Design review: a minibinder for a RelE/ParE family toxin

The target is a type II toxin-antitoxin system RelE/ParE family toxin from Bacteroidota, or possibly one domain of it.

Target sequence: MSLTVVFTEEATEILLYITNFIESGWGAKAASKFLKKAYKTIDLVAKNPYMFKASAIKTDIRVGSITKQTSFFYEIQENELIILFFWDNRQEPIFNG

Starting binder sequence: MERERRVERLKDILAILVAKEIKKNDPDDPETRKRIKSIVDNVSKMTGVKFSEEEFEELYEEVKELL

Co-folded model of the target and the binder:
Amino acid sequence: MSLTVVFTEEATEILLYITNFIESGWGAKAASKFLKKAYKTIDLVAKNPYMFKASAIKTDIRVGSITKQTSFFYEIQENELIILFFWDNRQEPIFNG
Amino acid sequence: MERERRVERLKDILAILVAKEIKKNDPDDPETRKRIKSIVDNVSKMTGVKFSEEEFEELYEEVKELL
């Protein structure tokens, strides 16, 4: 059984932002590879929503990895996998591509 | 209401990110606080949601107590 994937407005905007950030710094091929991996990972989670651990301090939110640099946050509600946020673990400062 | 729920969700995500930094670094080290402030600033830039100094302090203390 595969959950229906739903992106919040923030998740959609931030995924685009991170993708553009990667493109600026490492080129279109790197950005495409990142985006393909993001959707592949989310599809896997939709089929196995508990594969990543829940956060200890906010137990309704689970944290998964796209790459070593990029995490994503999601929750499970009934038949939906809700993608809440993406975060690059080394984006500091964000604009120094 | 949608806006308030959005802000609440972002605060939960920030708490998770801040906790991750505190687990890896000494929370009493000034450099750790600087890194956490940078995380909050980056989230604010990405989302357009601003967090006051008071909100930052509350978040930081909350996460320290939970760990």
């Amino acid at each position: 059984m595969s959950l229906t994937v739903v992106f919040t407005e923030e998740a959609t905007e931030i995924l685009l932002y991170i993708t553009n950030f990667i493109e600026s710094g490492w080129g279109a091929k790197a950005a495409s590879k990142f985006l393909k991996k993001a959707y592949k990972t989310i599809d896997l989670v939709a089929k196995n929503p508990y594969m990543f651990k829940a956060s200890a301090i906010k137990t309704d939110i689970r944290v998964g990895s796209i790459t070593k640099q990029t995490s994503f946050f999601y929750e499970i509600q009934e038949n939906e996998l809700i993608i809440l946020f993406f975060w690059d673990n080394r984006q500091e400062p964000i604009f120094n591509g | 209401m949608e806006r308030e729920r959005r802000v609440e969700r972002l605060k939960d995500i920030l708490a998770i990110l801040v906790a991750k930094e505190i687990k890896k670094n000494d929370p009493d080290d000034p450099e750790t606080r600087k890194r956490i402030k940078s995380i909050v600033d980056n989230v604010s830039k990405m989302t357009g949601v601003k967090f006051s100094e008071e909100e930052f302090e509350e978040l930081y203390e909350e996460v320290k107590e939970l760990l």

Every structure and binding outcome here is a prediction from a computed model, not a measurement.

Variant 1. The binder replacements are I13L and T47D. In helix 1, I13 lies against target F73, L84 and F85, and in helix 2, T47 also meets F85. With both in place, the binder is predicted to bind worse than the parent sequence, here the starting design, which is kept. The model finds no reliable placement for the variant. A carboxylate beside a phenyl ring may be costly to bury, and leucine may fit differently from isoleucine, but the two effects cannot be separated.

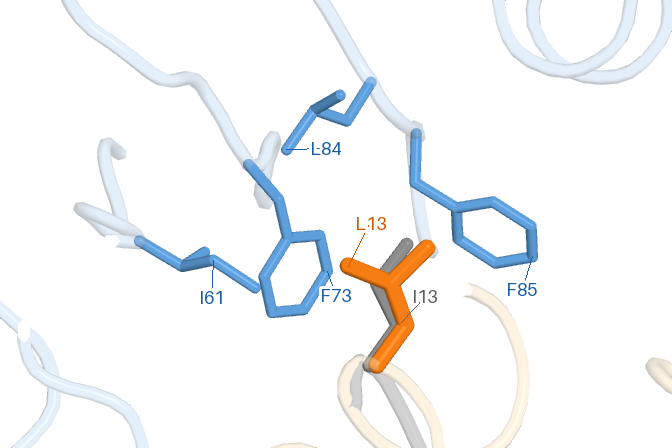
Binder I13L near target I61, F73, L84 and F85, with the old side chain gray, the new one orange and target residues blue. In every panel, a dashed line is a polar contact in that particular model; the description keeps to bonds found in a majority of the models.

Variant 2. A15M changes a helix 1 alanine that just grazes target I57 and K58, and E62M removes a helix 3 salt bridge to K58. Predicted affinity comes out about even with the parent sequence, which is retained. Binder M15 rests on target I57 and K58, M62 has no lasting contact, and binder V63 now reaches I57. Either the added packing offsets the lost charge pair, or neither matters much.

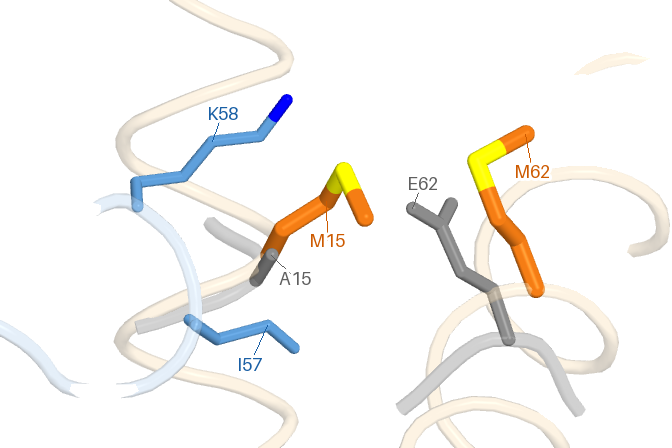
Binder A15M and E62M with target I57 and K58.

Variant 3. I16Q and L17Y alter neighbors in helix 1. Binder I16 sits among target S55, K58, I61 and F73, while L17 lies against target F73 and W87. Predicted affinity falls sharply, and the parent sequence stays. No dependable bound arrangement emerges. Glutamine brings an amide into a largely nonpolar site and tyrosine adds bulk between aromatic rings, so either could spoil the fit.

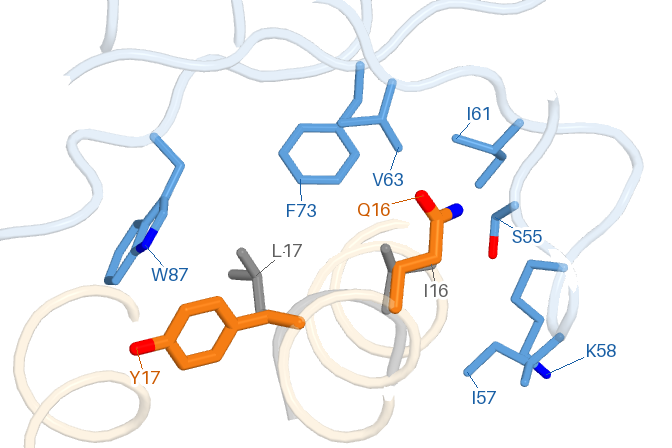
Binder I16Q and L17Y, overlaid on the earlier design's pose, among target residues including I61, F73 and W87.

Variant 4. A15L enlarges the alanine at the edge of target I57 and K58, and L66V shortens a helix 3 leucine that rests on I57. The binder is expected to bind about as well as the parent sequence, so neither is adopted. Binder L15 gains a hold on target I57 as V66 nearly loses one, and binder T47 picks up target I14. One contact with I57 may simply substitute for the other.

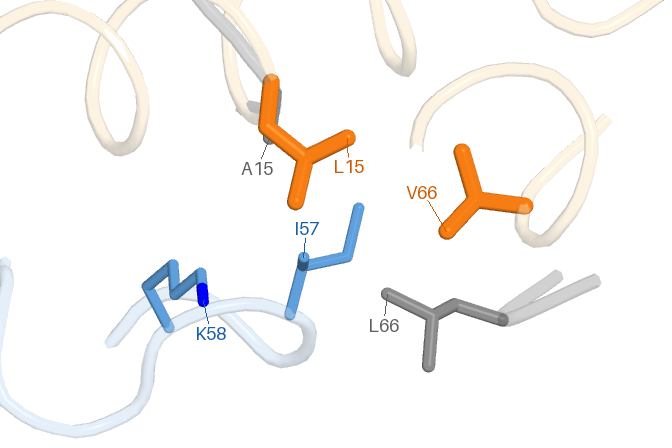
Binder A15L and L66V with target I57 and K58.

Variant 5. K20R and I22M both lie in helix 1, where K20 brushes target N89 and I22 has no persistent target contact. Set against the parent sequence, computed affinity is essentially level, and the pair is left behind. Binder R20 forms a hydrogen bond to target S71, while M22 stays clear of the target. The new bond may be worth little because it replaces similar bonds to water.

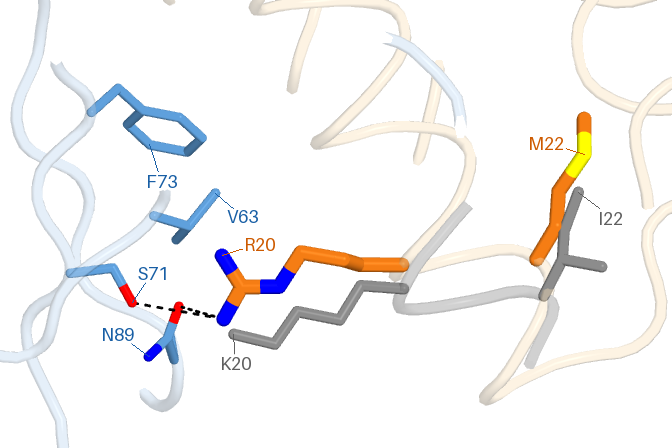
Binder K20R and I22M, shown with target V63, S71, F73 and N89.

Variant 6. The replacements are R35F and M46R in helix 2 and E62L in helix 3. Binder R35 skims target E92, M46 lies on target I14, Y17 and W87, and E62 pairs with target K58. Predicted affinity stays about where it was, and so does the parent sequence. The binder shifts, with F35 settling on target P93 and F95 and L62 making no regular contact. R46 keeps target I14 and Y17, hydrogen-bonds to Y17 and forms a salt bridge with E92, while binder R6 gains salt bridges to target E9 and E13. However, binder N42 and V43 leave target W87, and T47 leaves F85. The new interactions appear only to repay those lost.

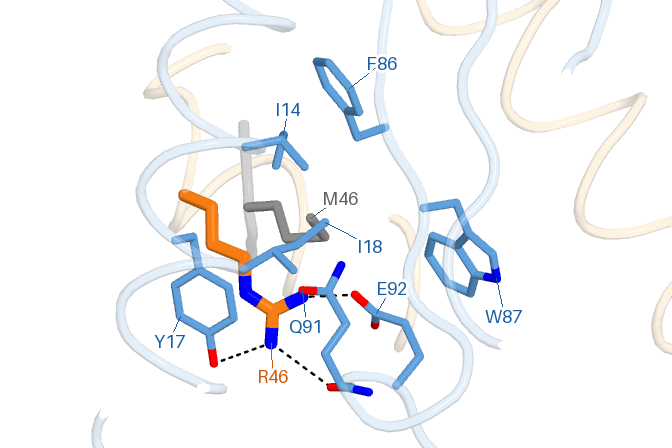
Binder M46R among target residues including I14, Y17, W87 and E92.

Variant 7. I16N and L17A replace the helix 1 pair that covers target F73 and its neighbors, and R35W replaces the arginine marginally touching target E92. This binder is predicted to bind far worse, leaving the parent sequence in place. Its position on the target is unresolved. Asparagine is polar and alanine much shorter than leucine, so lost nonpolar packing is a likely cause, although W35 may also contribute.

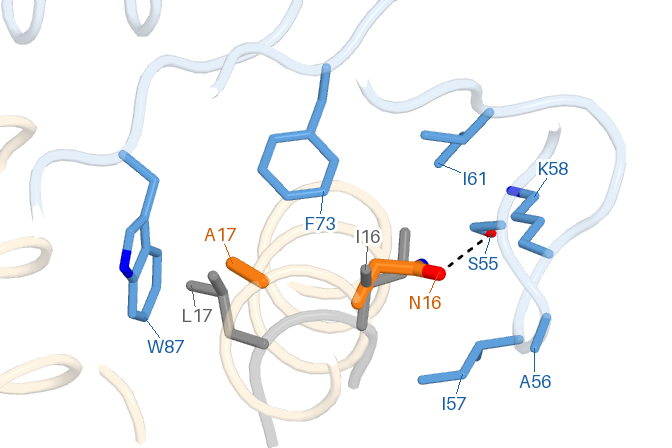
Binder I16N and L17A near target residues including K58, I61, F73 and W87.

Variant 8. N42K, K45R and M46L all fall in helix 2. Binder N42 lies on target W87, K45 has only a glancing contact with target F95, and M46 touches target I14, Y17 and W87. Predicted affinity comes out ahead, and this variant becomes the parent sequence. K42 stays on W87 and hydrogen-bonds to the backbone of target D88 and R90. R45 forms a salt bridge with target E92, and L46 rests on Y17. Lysine seems well suited here, with a hydrocarbon stem to cover the indole and an amine to reach backbone carbonyls, but the gain belongs to the three replacements together.

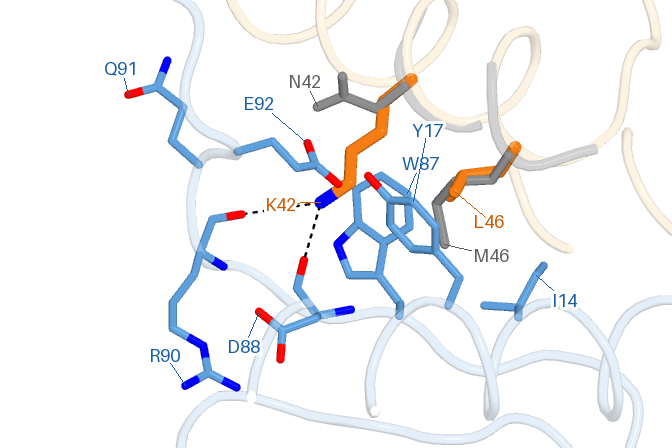
Binder M46L and N42K among target residues including Y17, W87, D88 and R90.

Variant 9. The replacements are R6L, I13Q and K42H. In helix 1, R6 packs and forms a salt bridge with target E10, and I13 contacts target F73 and F85. K42 holds target W87 and the backbone just beyond it. Computed affinity drops steeply, so the parent sequence stands. The model cannot settle on a complex. Leucine cannot pair with glutamate, glutamine puts polarity against phenyl rings, and histidine lacks the reach of lysine, so any or all could be responsible.

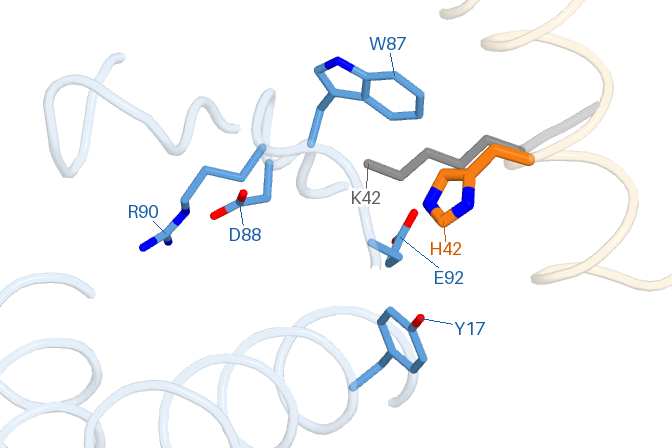
Binder K42H, overlaid on the earlier design's pose, near target residues including W87, D88 and R90.

Variant 10. R9Q and L17G lie in helix 1 and V63P in helix 3. Binder R9 leans on target L84, L17 on target F73 and W87, and V63 has no consistent target contact. Binding is expected to be much weaker than for the parent sequence, which is kept. Q9 retains L84 and adds a hydrogen bond to target E75, but G17 hardly reaches either ring, and P63 remains out of contact. The binder moves: L14 takes up target W87, K42 trades W87 for target Y17, V43 loses W87, and I16 loses target K58. Removing the leucine side chain probably undermines the aromatic site, and glycine and proline may both destabilize their helices.

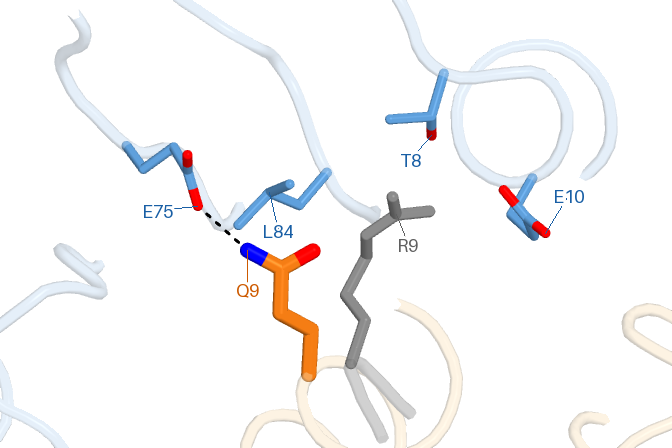
Binder R9Q with target T8, E10, E75 and L84.

Variant 11. V18I in helix 1 and E54R in helix 3 replace binder residues with no sustained target contact. Predicted affinity exceeds that of the parent sequence, and both replacements are carried forward. Neither new side chain engages the target, so the contacts do not explain the gain. An indirect effect through the binder's own packing or charge is possible.

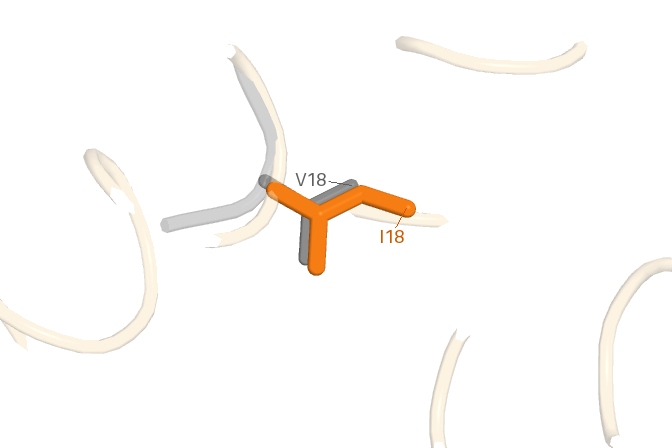
Binder V18I, with no target residue close enough to be drawn.

Variant 12. T47V swaps a hydroxyl for a methyl group on a binder residue touching target F85, and L66Y puts a ring in place of the leucine on target I57. Predicted affinity declines, and the parent sequence is unchanged. Yet V47 contacts target E10, I14 and F85, Y66 lies on target A56 and I57 and hydrogen-bonds to the A56 backbone, and binder V63 gains I57. These added contacts do not account for the loss, and they caution against judging a design by how much it touches.

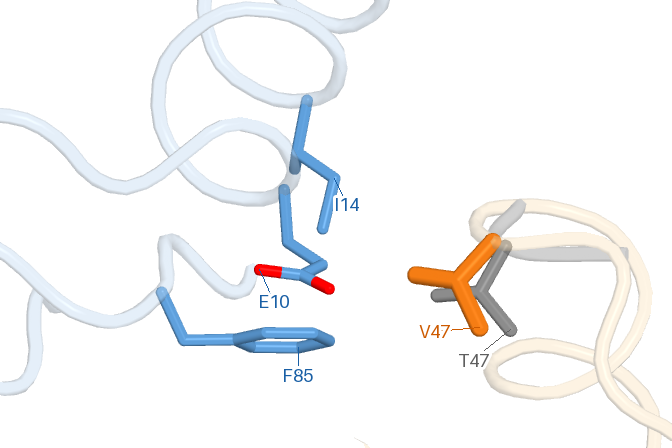
Binder T47V with target E10, I14 and F85.

Variant 13. The replacements are V43I, L46T and L66A. In the current parent sequence, V43 contacts target F85 and W87, L46 contacts target I14 and Y17, and L66 contacts target I57. The variant is expected to bind worse and is not adopted. I43 keeps both aromatic partners and A66 still touches I57, but T46 retains only I14. Losing cover on target Y17 is a reasonable explanation, since methionine, arginine and leucine at binder position 46 all reach that ring. The other two replacements may share in the cost.

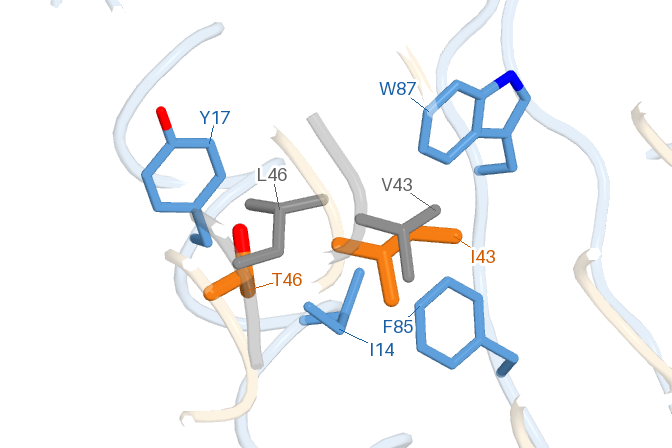
Binder L46T and V43I with target I14, Y17, F85 and W87.

Variant 14. M1S changes the binder's first residue, which makes no stable target contact, and A15S changes the alanine that grazes target I57 and K58. Modelled affinity comes out higher, making this the new parent sequence. S1 stays off the target, while S15 sits against K58. A small polar group may suit a spot beside a lysine, where the variants with methionine or leucine offered no net gain, but an effect of M1S cannot be excluded.

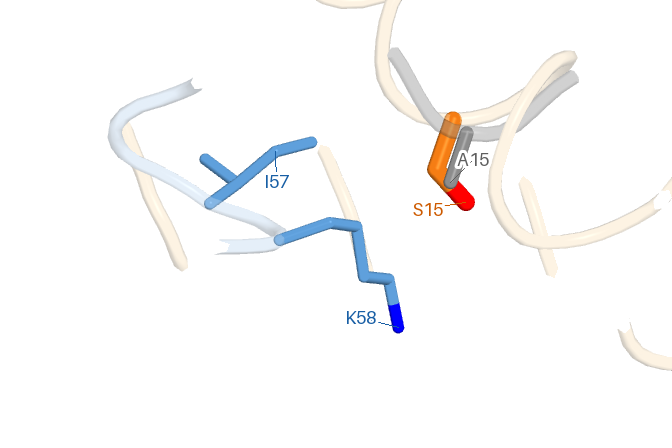
Binder A15S with target I57 and K58.

Variant 15. The replacements are L10V, L17D and T47N. Binder L10 rests on target F85, L17 on target F73 and W87, and T47 now on target E10 and F85. Predicted affinity falls a long way below that of the parent sequence, which is retained. No trustworthy docking is obtained. Aspartate would bury a charge between aromatic rings, a likely liability, while the other two replacements alter the cover on F85.

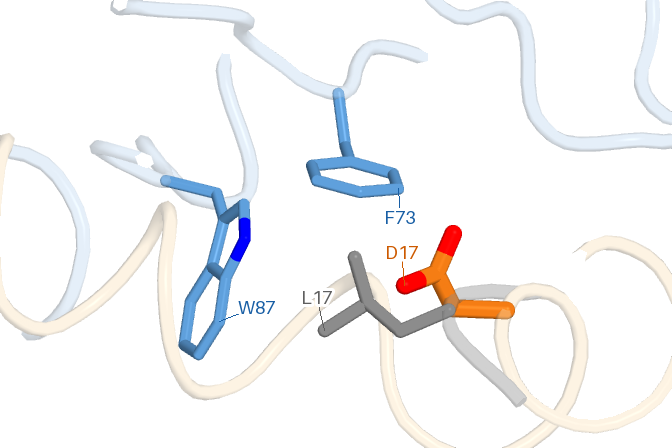
Binder L17D, overlaid on the earlier design's pose, with target F73 and W87.

Variant 16. L10Y enlarges the binder leucine on target F85, and E62R reverses the charge of the glutamate paired with target K58. The binder is expected to bind far worse, so the parent sequence remains. Y10 keeps F85 and both packs against and hydrogen-bonds to target E10, while R62 makes no steady contact. Binder R6 loses its packing on E10, D12 its salt bridge to K58, and I16 its contact with K58. Variants with a neutral residue at position 62 held level, so the missing E62 salt bridge alone is an unlikely explanation. Repulsion of K58 by arginine, crowding by tyrosine, or both, could be at work.

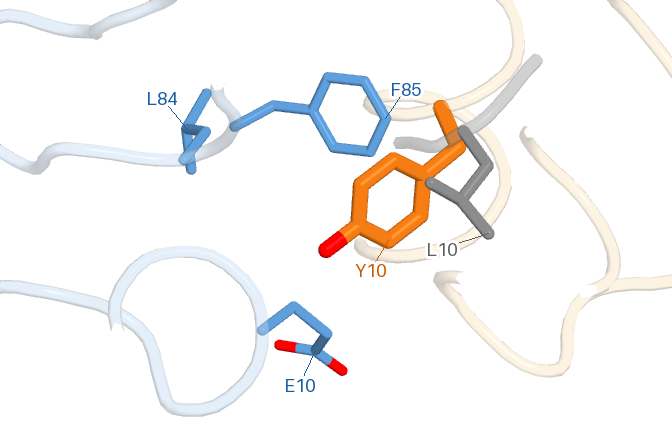
Binder L10Y with target E10, L84 and F85.

The best design is variant 14, which carries M1S, A15S, V18I, N42K, K45R, M46L and E54R. It is predicted to bind far better than the starting design, and its interface is modelled with confidence.

Final binder sequence: SERERRVERLKDILSILIAKEIKKNDPDDPETRKRIKSIVDKVSRLTGVKFSEREFEELYEEVKELL

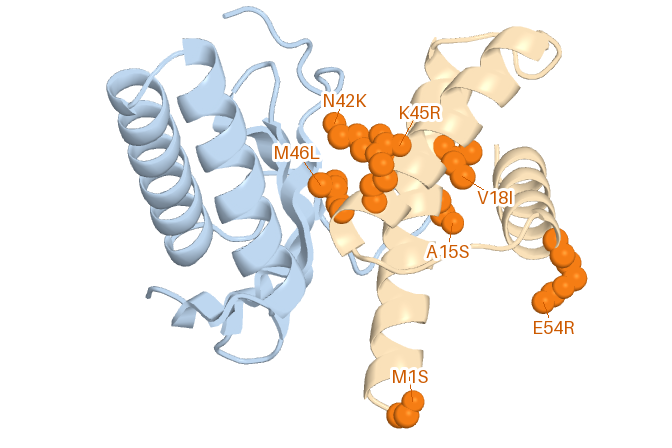
The final complex, with the target pale blue, the binder pale orange and side chains that differ from the start as orange spheres.

The predictions favor a binder that covers the target's aromatic F73, F85 and W87 with aliphatic side chains: leucine at binder positions 10 and 17, isoleucine at 13, 16 and 39, and valine at 43. Threonine at 47 completes the cover on F85, and position 46 appears to need enough length to reach target Y17. Beside this patch, they favor lysine at binder 42 for the target D88 and R90 backbone and arginine at 45 for target E92. The final design also pairs binder R6 with target E10, and surrounds target K58 with binder D12, S15 and E62, although the glutamate seems dispensable. Binder L66 rests on target I57, where extra packing brings no predicted net gain.

The replacements to avoid are polar or charged residues at binder positions 13, 16 and 17, large changes of size at 10 or 17, and a positive charge at 62, facing target K58. Every variant that replaces binder L17 is predicted to bind far worse, and all those replacing T47 also lose ground. Because replacements always come in groups, these preferences for individual positions remain inferences.